The target was a bacterial NIPSNAP domain-containing protein.

Target sequence: MISVHIRYEIDPEQTADFEEYGRRWIALINRFGGTHHGYFLPSEGDSDVAYAVFSFPSLAEYEQYRIDSTTDPECQEAFELARRTGCIKRYERRFLRPVL

Starting nanobody, numbered sequentially along the chain: QWQLVESGGGLVQAGGSLRLSCTASGFTVSTYDMGWYRQTAGNEREWVAFIFSSGSLRYADSVKGRFTISRDNAKNTVYLQMNSLKPEDTAVYYCATLETWPPGPGLYWGQGTPVTVSS

The two are predicted to dock like this:
Amino acid sequence: MISVHIRYEIDPEQTADFEEYGRRWIALINRFGGTHHGYFLPSEGDSDVAYAVFSFPSLAEYEQYRIDSTTDPECQEAFELARRTGCIKRYERRFLRPVL
Amino acid sequence: QWQLVESGGGLVQAGGSLRLSCTASGFTVSTYDMGWYRQTAGNEREWVAFIFSSGSLRYADSVKGRFTISRDNAKNTVYLQMNSLKPEDTAVYYCATLETWPPGPGLYWGQGTPVTVSS
């Protein structure tokens, strides 16, 4: 199993759009055979940092999801939402081995 | 601004070979997952081959053993060597990056290079 951890720097004026982006990707990751562990938006403290965590059974299955998502209309719409709104300024992605 | 420019397409006889090139600007090809798709008339685009930033390679079953994807980091270019071409390989070939938005444009395609394999 591999965990994918994303730290987002978001536009604090566009948090509603980022929240919608997150809701869409929770469903999409689950549909592609992953398990989404949630999006975590600012509450108290910093206003511009969010996190997401999801997992796949293997790196190979994550790689296949990446390939398949490029032609999926719902994935295209989610990418366009983030692009159009500018809700995401930058991100870091890490691949970690879970201990459960 | 990110750009992908495909070249190397054309007309070739069945059994022949072509090498497609995809030159990137605005980003480094070794940092991202890169791949080739193709589209025939009236059909959806289908993936052909991928080279991941890790160096992992993946091929569609229909091209295994005939096509080879590679990259030249010094030229910031990804190649698709296509051997033993068949008429069913006739399509417009697209280079793509698999970067999830952001920092890149997310799902980004070149404009495509047409390949025609005559019987």
């Amino acid at each position: 199993m591999i965990s994918v951890h994303i730290r987002y720097e978001i536009d604090p004026e566009q948090t509603a759009d980022f929240e919608e982006y997150g809701r869409r990707w929770i469903a999409l990751i689950n549909r592609f055979g992953g398990t989404h562990h949630g999006y975590f938006l600012p509450s108290e403290g910093d206003s511009d940092v969010a996190y997401a965590v999801f997992s796949f059974p293997s790196l190979a299955e994550y790689e296949q999801y990446r390939i398949d998502s490029t032609t999926d209309p719902e994935c295209q719409e989610a990418f366009e939402l983030a692009r159009r709104t500018g809700c995401i300024k930058r991100y870091e992605r890490r691949f970690l081995r879970p201990v459960l | 601004q990110w750009q992908l420019v495909e070249s190397g397409g054309g007309l070739v006889q069945a059994g022949g070979s072509l090498r497609l090139s995809c030159t990137a600007s605005g980003f480094t090809v070794s940092t991202y997952d890169m791949g080739w798709y193709r589209q025939t008339a009236g059909n959806e685009r289908e993936w052909v081959a991928f080279i991941f930033s890790s160096g992992s390679l993946r091929y569609a079953d229909s091209v295994k053993g005939r096509f080879t994807i590679s990259r030249d980091n010094a030229k910031n270019t990804v190649y698709l060597q296509m051997n033993s071409l068949k008429p069913e390989d006739t399509a417009v070939y697209y280079c793509a990056t698999l970067e999830t938005w952001p920092p890149g444009p997310g799902l980004y395609w070149g404009q495509g290079t047409p390949v025609t394999v005559s019987s």

All structures and binding effects described here were inferred by computation, not measured.

## Design 1: Thr100

In the binder's CDR3 loop, the edit was threonine 100 to tyrosine. The threonine had rested against target Phe79, with a backbone hydrogen bond to target Tyr91. Predicted affinity was about the same, and the starting design was retained. The tyrosine lay against target Arg66 instead, apparently an even trade.

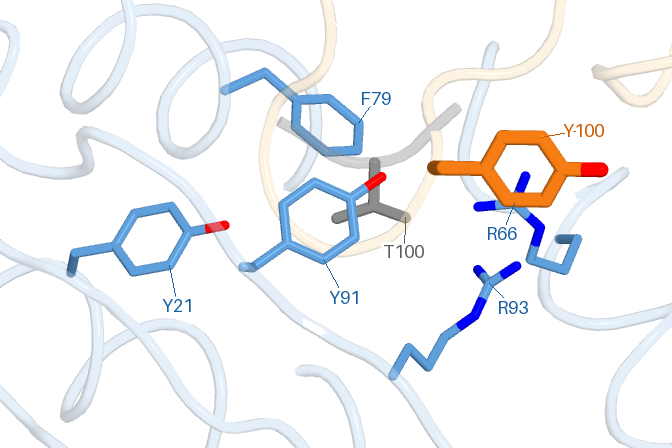
Threonine 100 (gray) to tyrosine (orange), with target residues in blue, including Arg66, Phe79 and Tyr91. The close-ups each come from a single predicted structure, whose polar contacts are dashed; the text follows the consensus of the predictions, so the two can differ.

## Design 2: Trp101

Changing tryptophan 101 to tyrosine replaced a CDR3 ring that touched target Phe79, Arg83 and Ile88. The design came out level with the start in the prediction. The tyrosine only grazed target Tyr91, suggesting that the tryptophan's contacts had contributed little.

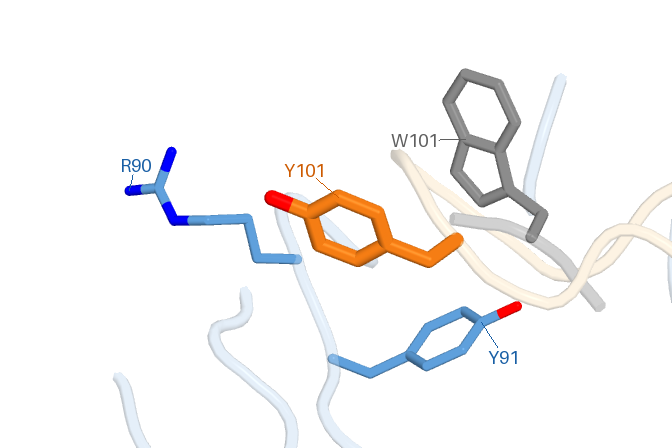
Tryptophan 101 to tyrosine near target Arg90 and Tyr91, with the old binder overlaid on the new pose.

## Design 3: Phe52

In CDR2, phenylalanine 52 to tyrosine added a hydroxyl to a ring lying against target Glu63 and Ile67. The edit was predicted to diminish binding. No reliable pose emerged, but a polar group may have been costly to bury against this helix.

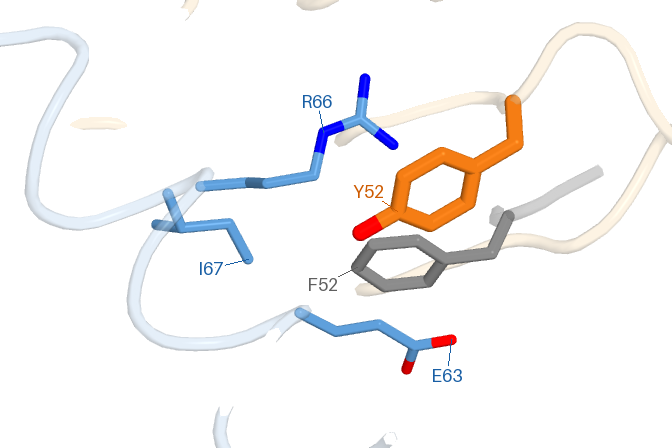
Phenylalanine 52 to tyrosine, with target Glu63, Arg66 and Ile67.

## Design 4: Phe52 and Trp101

This design combined phenylalanine 52 to isoleucine with tryptophan 101 to phenylalanine. On the target, the first residue had touched Glu63 and Ile67, the second Phe79, Arg83 and Ile88. Predicted affinity hardly moved, and neither edit was kept.

Binder Ile52 lost target Ile67. Binder Phe101 retained the tryptophan's partners, adding target Ala82 and a backbone hydrogen bond to target Tyr21. A loss and a gain may have cancelled.

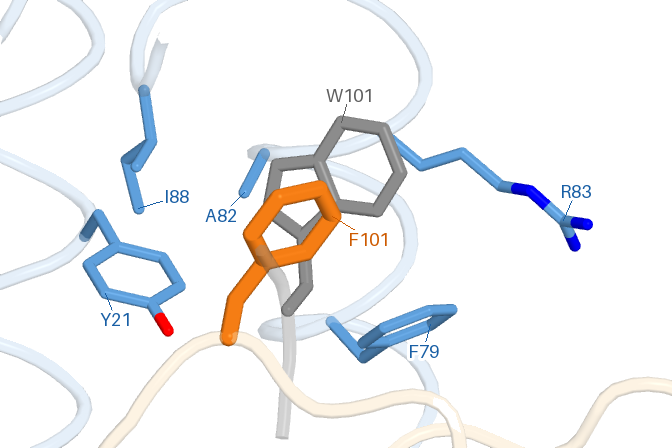
Tryptophan 101 to phenylalanine, with target Tyr21, Phe79, Ala82, Arg83 and Ile88.

## Design 5: Trp101

Tryptophan 101 to threonine removed the ring beside target Phe79, Arg83 and Ile88. By the score, this was comparable to the start. The threonine touched target Tyr91, and binder Arg58 gained a salt bridge to target Glu63, possibly compensating.

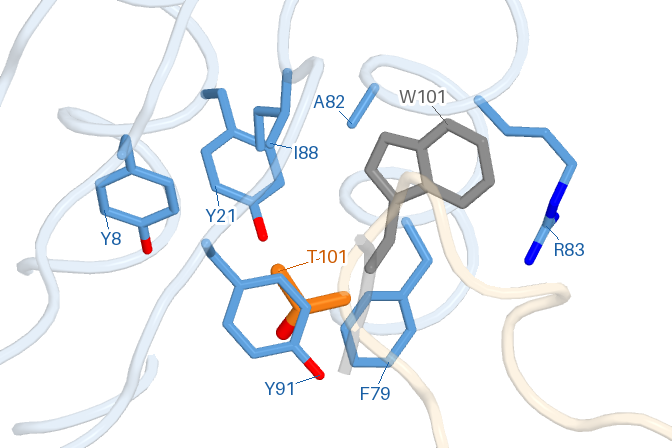
Tryptophan 101 to threonine, with target residues including Phe79, Ile88 and Tyr91.

## Design 6: Leu98 and Thr100

The edits were leucine 98 to glutamate and threonine 100 to glutamate. The leucine had touched target Arg66 and Thr70, the threonine target Phe79 and Tyr91. The design came out behind in the prediction and could not be placed with confidence. Lost hydrophobic contact or charge crowding around binder Glu99 could have been responsible, but neither edit was tested alone.

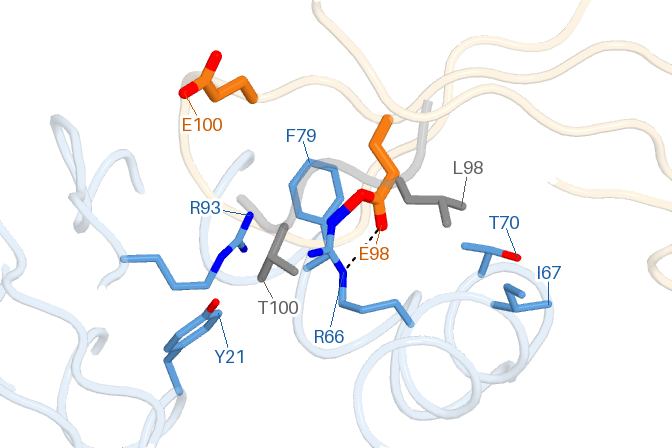
Leucine 98 and threonine 100 to glutamate, with target residues including Arg66, Thr70 and Phe79.

## Design 7: Thr100

Threonine 100 to phenylalanine put a nonpolar ring in place of the residue touching target Phe79 and Tyr91. Binding was expected to be much the same. The ring found no lasting partner, so the threonine's contacts seemed dispensable.

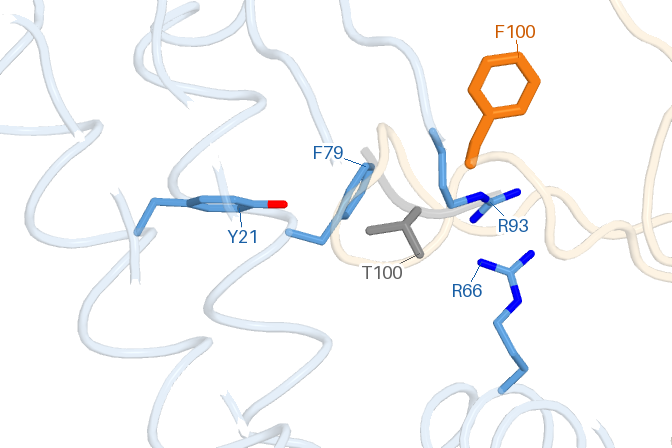
Threonine 100 to phenylalanine, with target Tyr21, Arg66, Phe79 and Arg93.

## Design 8: Phe52

Phenylalanine 52 to histidine altered the ring against target Glu63 and Ile67. Predicted affinity was far lower, with no dependable pose. Histidine is smaller and more polar, and together with the tyrosine result this suggested a preference for a nonpolar side chain.

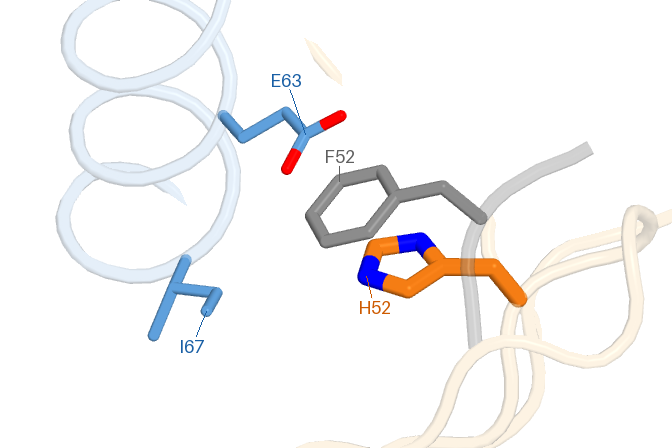
Phenylalanine 52 to histidine, with target Glu63 and Ile67.

## Design 9: Leu107

Leucine 107 to arginine changed a CDR3 residue resting on target Thr70. This was expected to be a weaker binder than the start. Its pose was uncertain, though a positive charge may have been unwelcome near target Arg66.

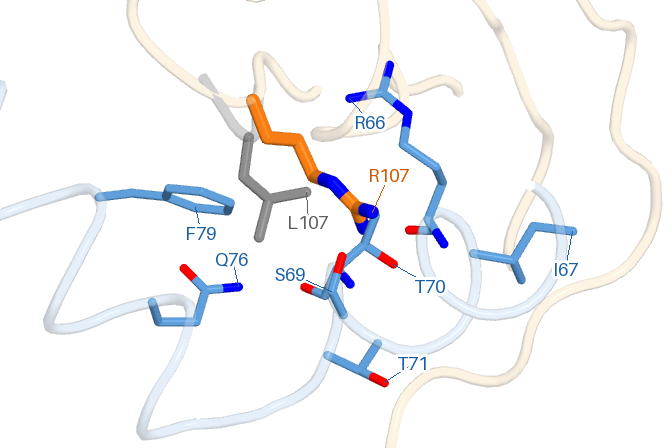
Leucine 107 to arginine, overlaid on the earlier pose, with target residues including Arg66 and Thr70.

## Design 10: Leu98

The edit was leucine 98 to isoleucine. The leucine had contacted target Arg66 and Thr70, with a backbone hydrogen bond to the former. The prediction was essentially unchanged. Isoleucine preserved these contacts, as seemed reasonable for an isomer, although binder Tyr37 no longer packed against target Thr70.

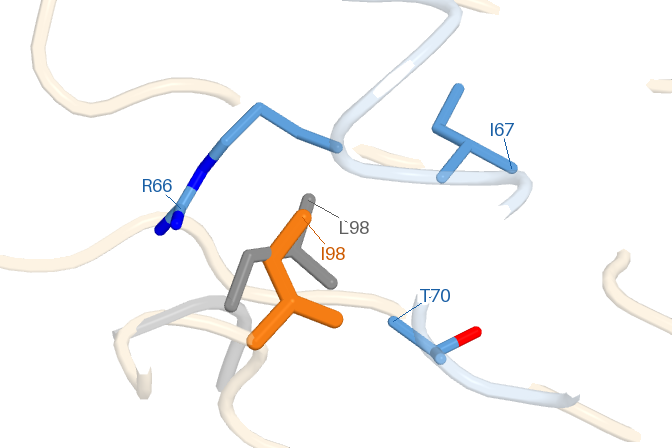
Leucine 98 to isoleucine, with target Arg66, Ile67 and Thr70.

## Design 11: Thr100

Threonine 100 to arginine brought positive charge to the position touching target Phe79 and Tyr91. It came out about even in the prediction, leaving the start as the best design so far. The arginine kept only target Phe79. Gains elsewhere, including a hydrogen bond from binder Ser54 to target Glu63, may have offset the loss.

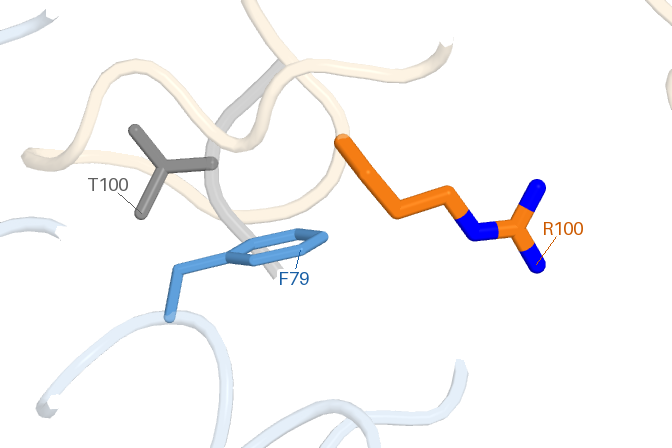
Threonine 100 to arginine near target Phe79, with the old binder overlaid on the new pose.

## Design 12: Thr100

Threonine 100 to aspartate brought negative charge to the same position beside target Phe79 and Tyr91. The edit was predicted to boost binding and was carried forward.

The aspartate formed salt bridges with target Arg66 and Arg93, and both touched and hydrogen-bonded to target Tyr91. Binder Ser54 and Arg58 also engaged target Glu63. Pairing with two arginines probably explained why aspartate helped where tyrosine, phenylalanine and arginine had not.

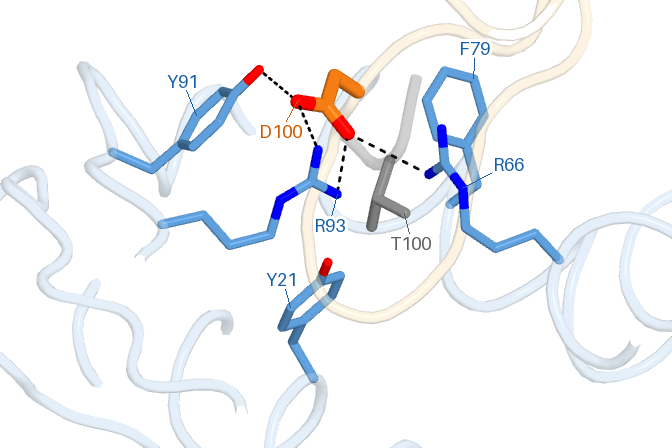
Threonine 100 to aspartate, with target residues including Arg66, Tyr91 and Arg93.

## Design 13: Tyr32 and Trp101

Tyrosine 32 to asparagine, in CDR1, accompanied tryptophan 101 to phenylalanine. The tyrosine had no stable target contact, while the tryptophan by now touched target Phe79 and Ile88. The pair was superior by the score, and both edits were kept.

Binder Asn32 also lacked a steady partner. Binder Phe101 nestled among target Phe79, Ala82, Arg83 and Ile88, with a backbone hydrogen bond to target Tyr21. The smaller ring may have fitted better, but the edits' effects could not be separated.

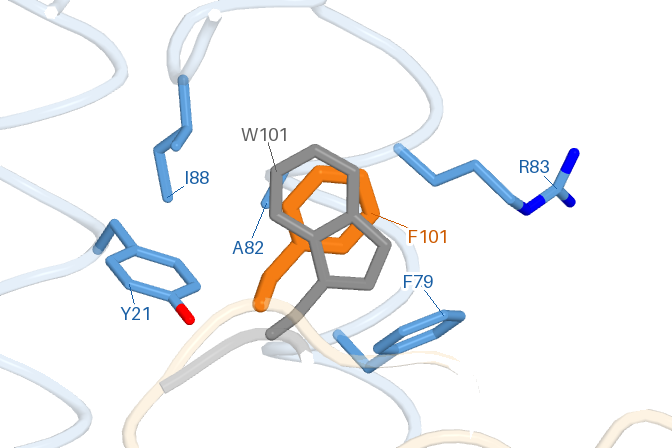
Tryptophan 101 to phenylalanine, with target Tyr21, Phe79, Ala82, Arg83 and Ile88.

## Design 14: Pro105

Proline 105 to glutamate replaced a CDR3 residue that leaned on target Arg66 and made a backbone hydrogen bond to target Gln76. In the prediction, it fell far behind the best design so far.

The glutamate merely brushed target Arg83. Binder Asp100 lost its salt bridge to target Arg66, and binder Phe101 lost target Ile88. Another acid in this loop may have disturbed its arrangement.

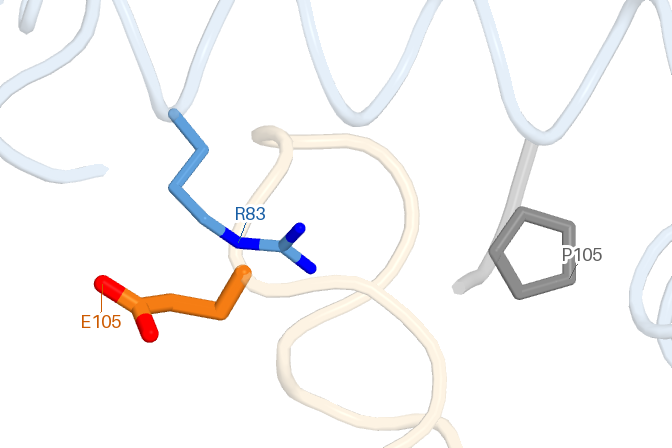
Proline 105 to glutamate near target Arg83, with the old binder overlaid on the new pose.

## Design 15: Ser56

In CDR2, serine 56 to asparagine changed a hydrogen-bond partner of target Glu63. Predicted affinity was higher, and the edit was retained. The asparagine kept the bond and also lay against that glutamate, so its extra size probably improved the fit.

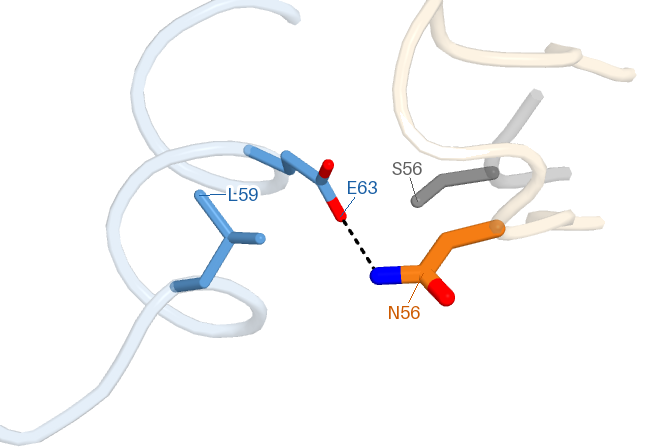
Serine 56 to asparagine, with target Leu59 and Glu63.

## Design 16: Pro105

Proline 105 to alanine removed the ring resting on target Arg66. The design came out ahead in the prediction and became the best design so far. The alanine made a backbone hydrogen bond to target Gln76, and binder Pro102 reached target Arg93. Alanine may have let the loop settle without glutamate's bulk or charge.

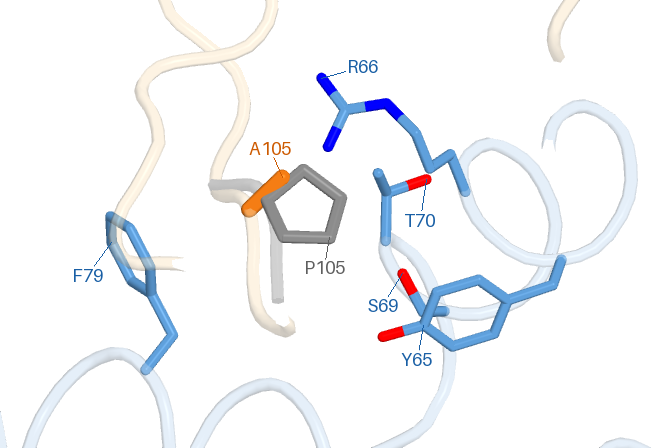
Proline 105 to alanine, with target residues including Tyr65, Arg66 and Phe79.

## Design 17: Phe101 and Gly104

The edits were phenylalanine 101 to asparagine and glycine 104 to valine. The ring had sat among target Phe79, Ala82, Arg83 and Ile88, while the glycine skimmed target Tyr21, Trp25, Tyr65 and Phe79. The result was expected to be a much weaker binder.

The pose shifted. Binder Asn101 hydrogen-bonded to the backbone of target Tyr91, binder Val104 held no steady contact, and binder Pro102 lost target Ile6 and Tyr8. Losing the ring, crowding the glycine's position, or both could have displaced the loop.

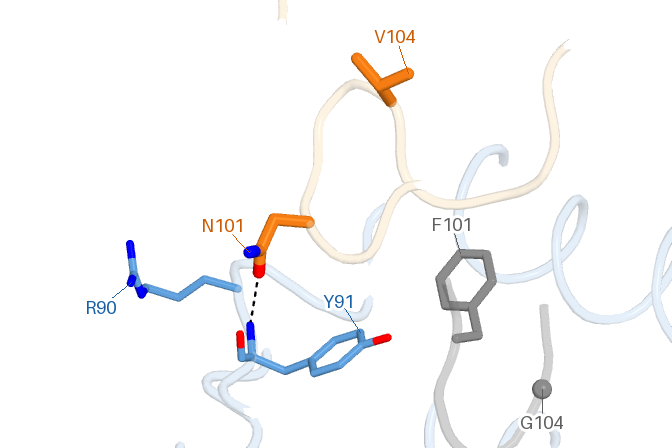
Phenylalanine 101 to asparagine and glycine 104 to valine, with target Arg90 and Tyr91 and the old binder overlaid on the new pose.

## Design 18: Arg58

Arginine 58 to methionine replaced a CDR2 residue that hydrogen-bonded to the backbone of target Ala60 and touched target Ile67. Predicted affinity was similar, and the edit was not kept. Methionine lay along target Ala60, Glu63, Gln64 and Ile67, apparently making up for the bond with broader packing.

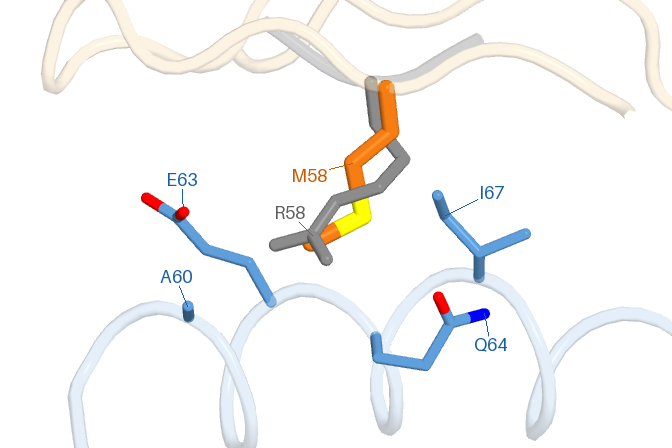
Arginine 58 to methionine, with target Ala60, Glu63, Gln64 and Ile67.

## Design 19: Phe52 and Asn56

Phenylalanine 52 to isoleucine was paired with asparagine 56 to glycine. Both old residues had contacted target Glu63, and the ring also touched target Ile67. The design was far inferior by the score.

Binder Ile52 kept only target Glu63, binder Gly56 had no lasting contact, and binder Ser54 lost its hydrogen bond to that glutamate. CDR2's hold on the helix probably loosened, though neither edit could be blamed alone.

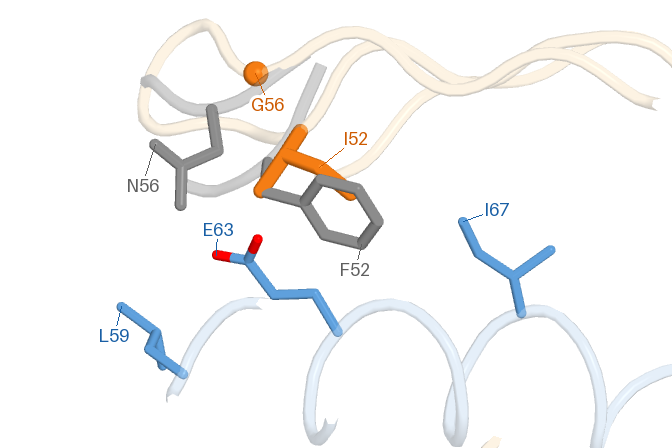
Phenylalanine 52 to isoleucine and asparagine 56 to glycine, with target Leu59, Glu63 and Ile67.

## What the predictions favored

Design 16 was the best overall, with predicted affinity far above the start. It carried tyrosine 32 to asparagine, serine 56 to asparagine, threonine 100 to aspartate, tryptophan 101 to phenylalanine and proline 105 to alanine.

Final sequence: QWQLVESGGGLVQAGGSLRLSCTASGFTVSTNDMGWYRQTAGNEREWVAFIFSSGNLRYADSVKGRFTISRDNAKNTVYLQMNSLKPEDTAVYYCATLEDFPPGAGLYWGQGTPVTVSS

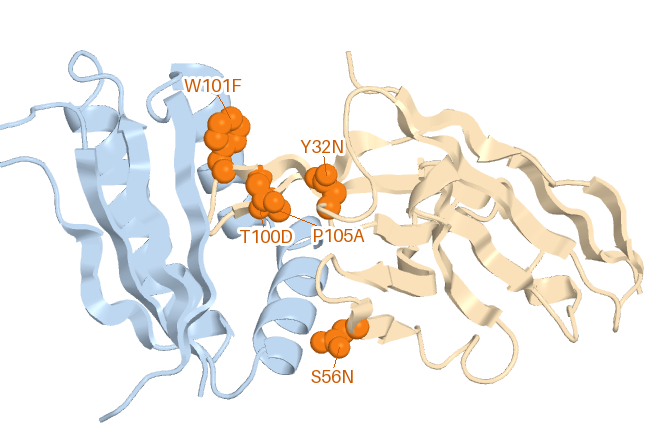
The final complex, with the target pale blue, the binder pale orange and the changed side chains as orange spheres.

In CDR3, the predictions favored aspartate at 100, pairing with target Arg66 and Arg93, and a small alanine at 105. The confidently modelled final interface placed phenylalanine at 101 against target Phe79 and Ile88, although its benefit was never isolated. Binder Pro102 and Pro103, never edited, met a largely aromatic surface including target Tyr21, Trp25 and Tyr91.

In CDR2, the predictions favored a nonpolar ring at 52 against target Ile67 and asparagine at 56 bonding to target Glu63. Position 58 accepted arginine or methionine.

They argued against polar rings at binder position 52, glutamate at 105 and arginine at 107. Three pairs were also disfavored: glutamates at 98 and 100, asparagine at 101 with valine at 104, and isoleucine at 52 with glycine at 56.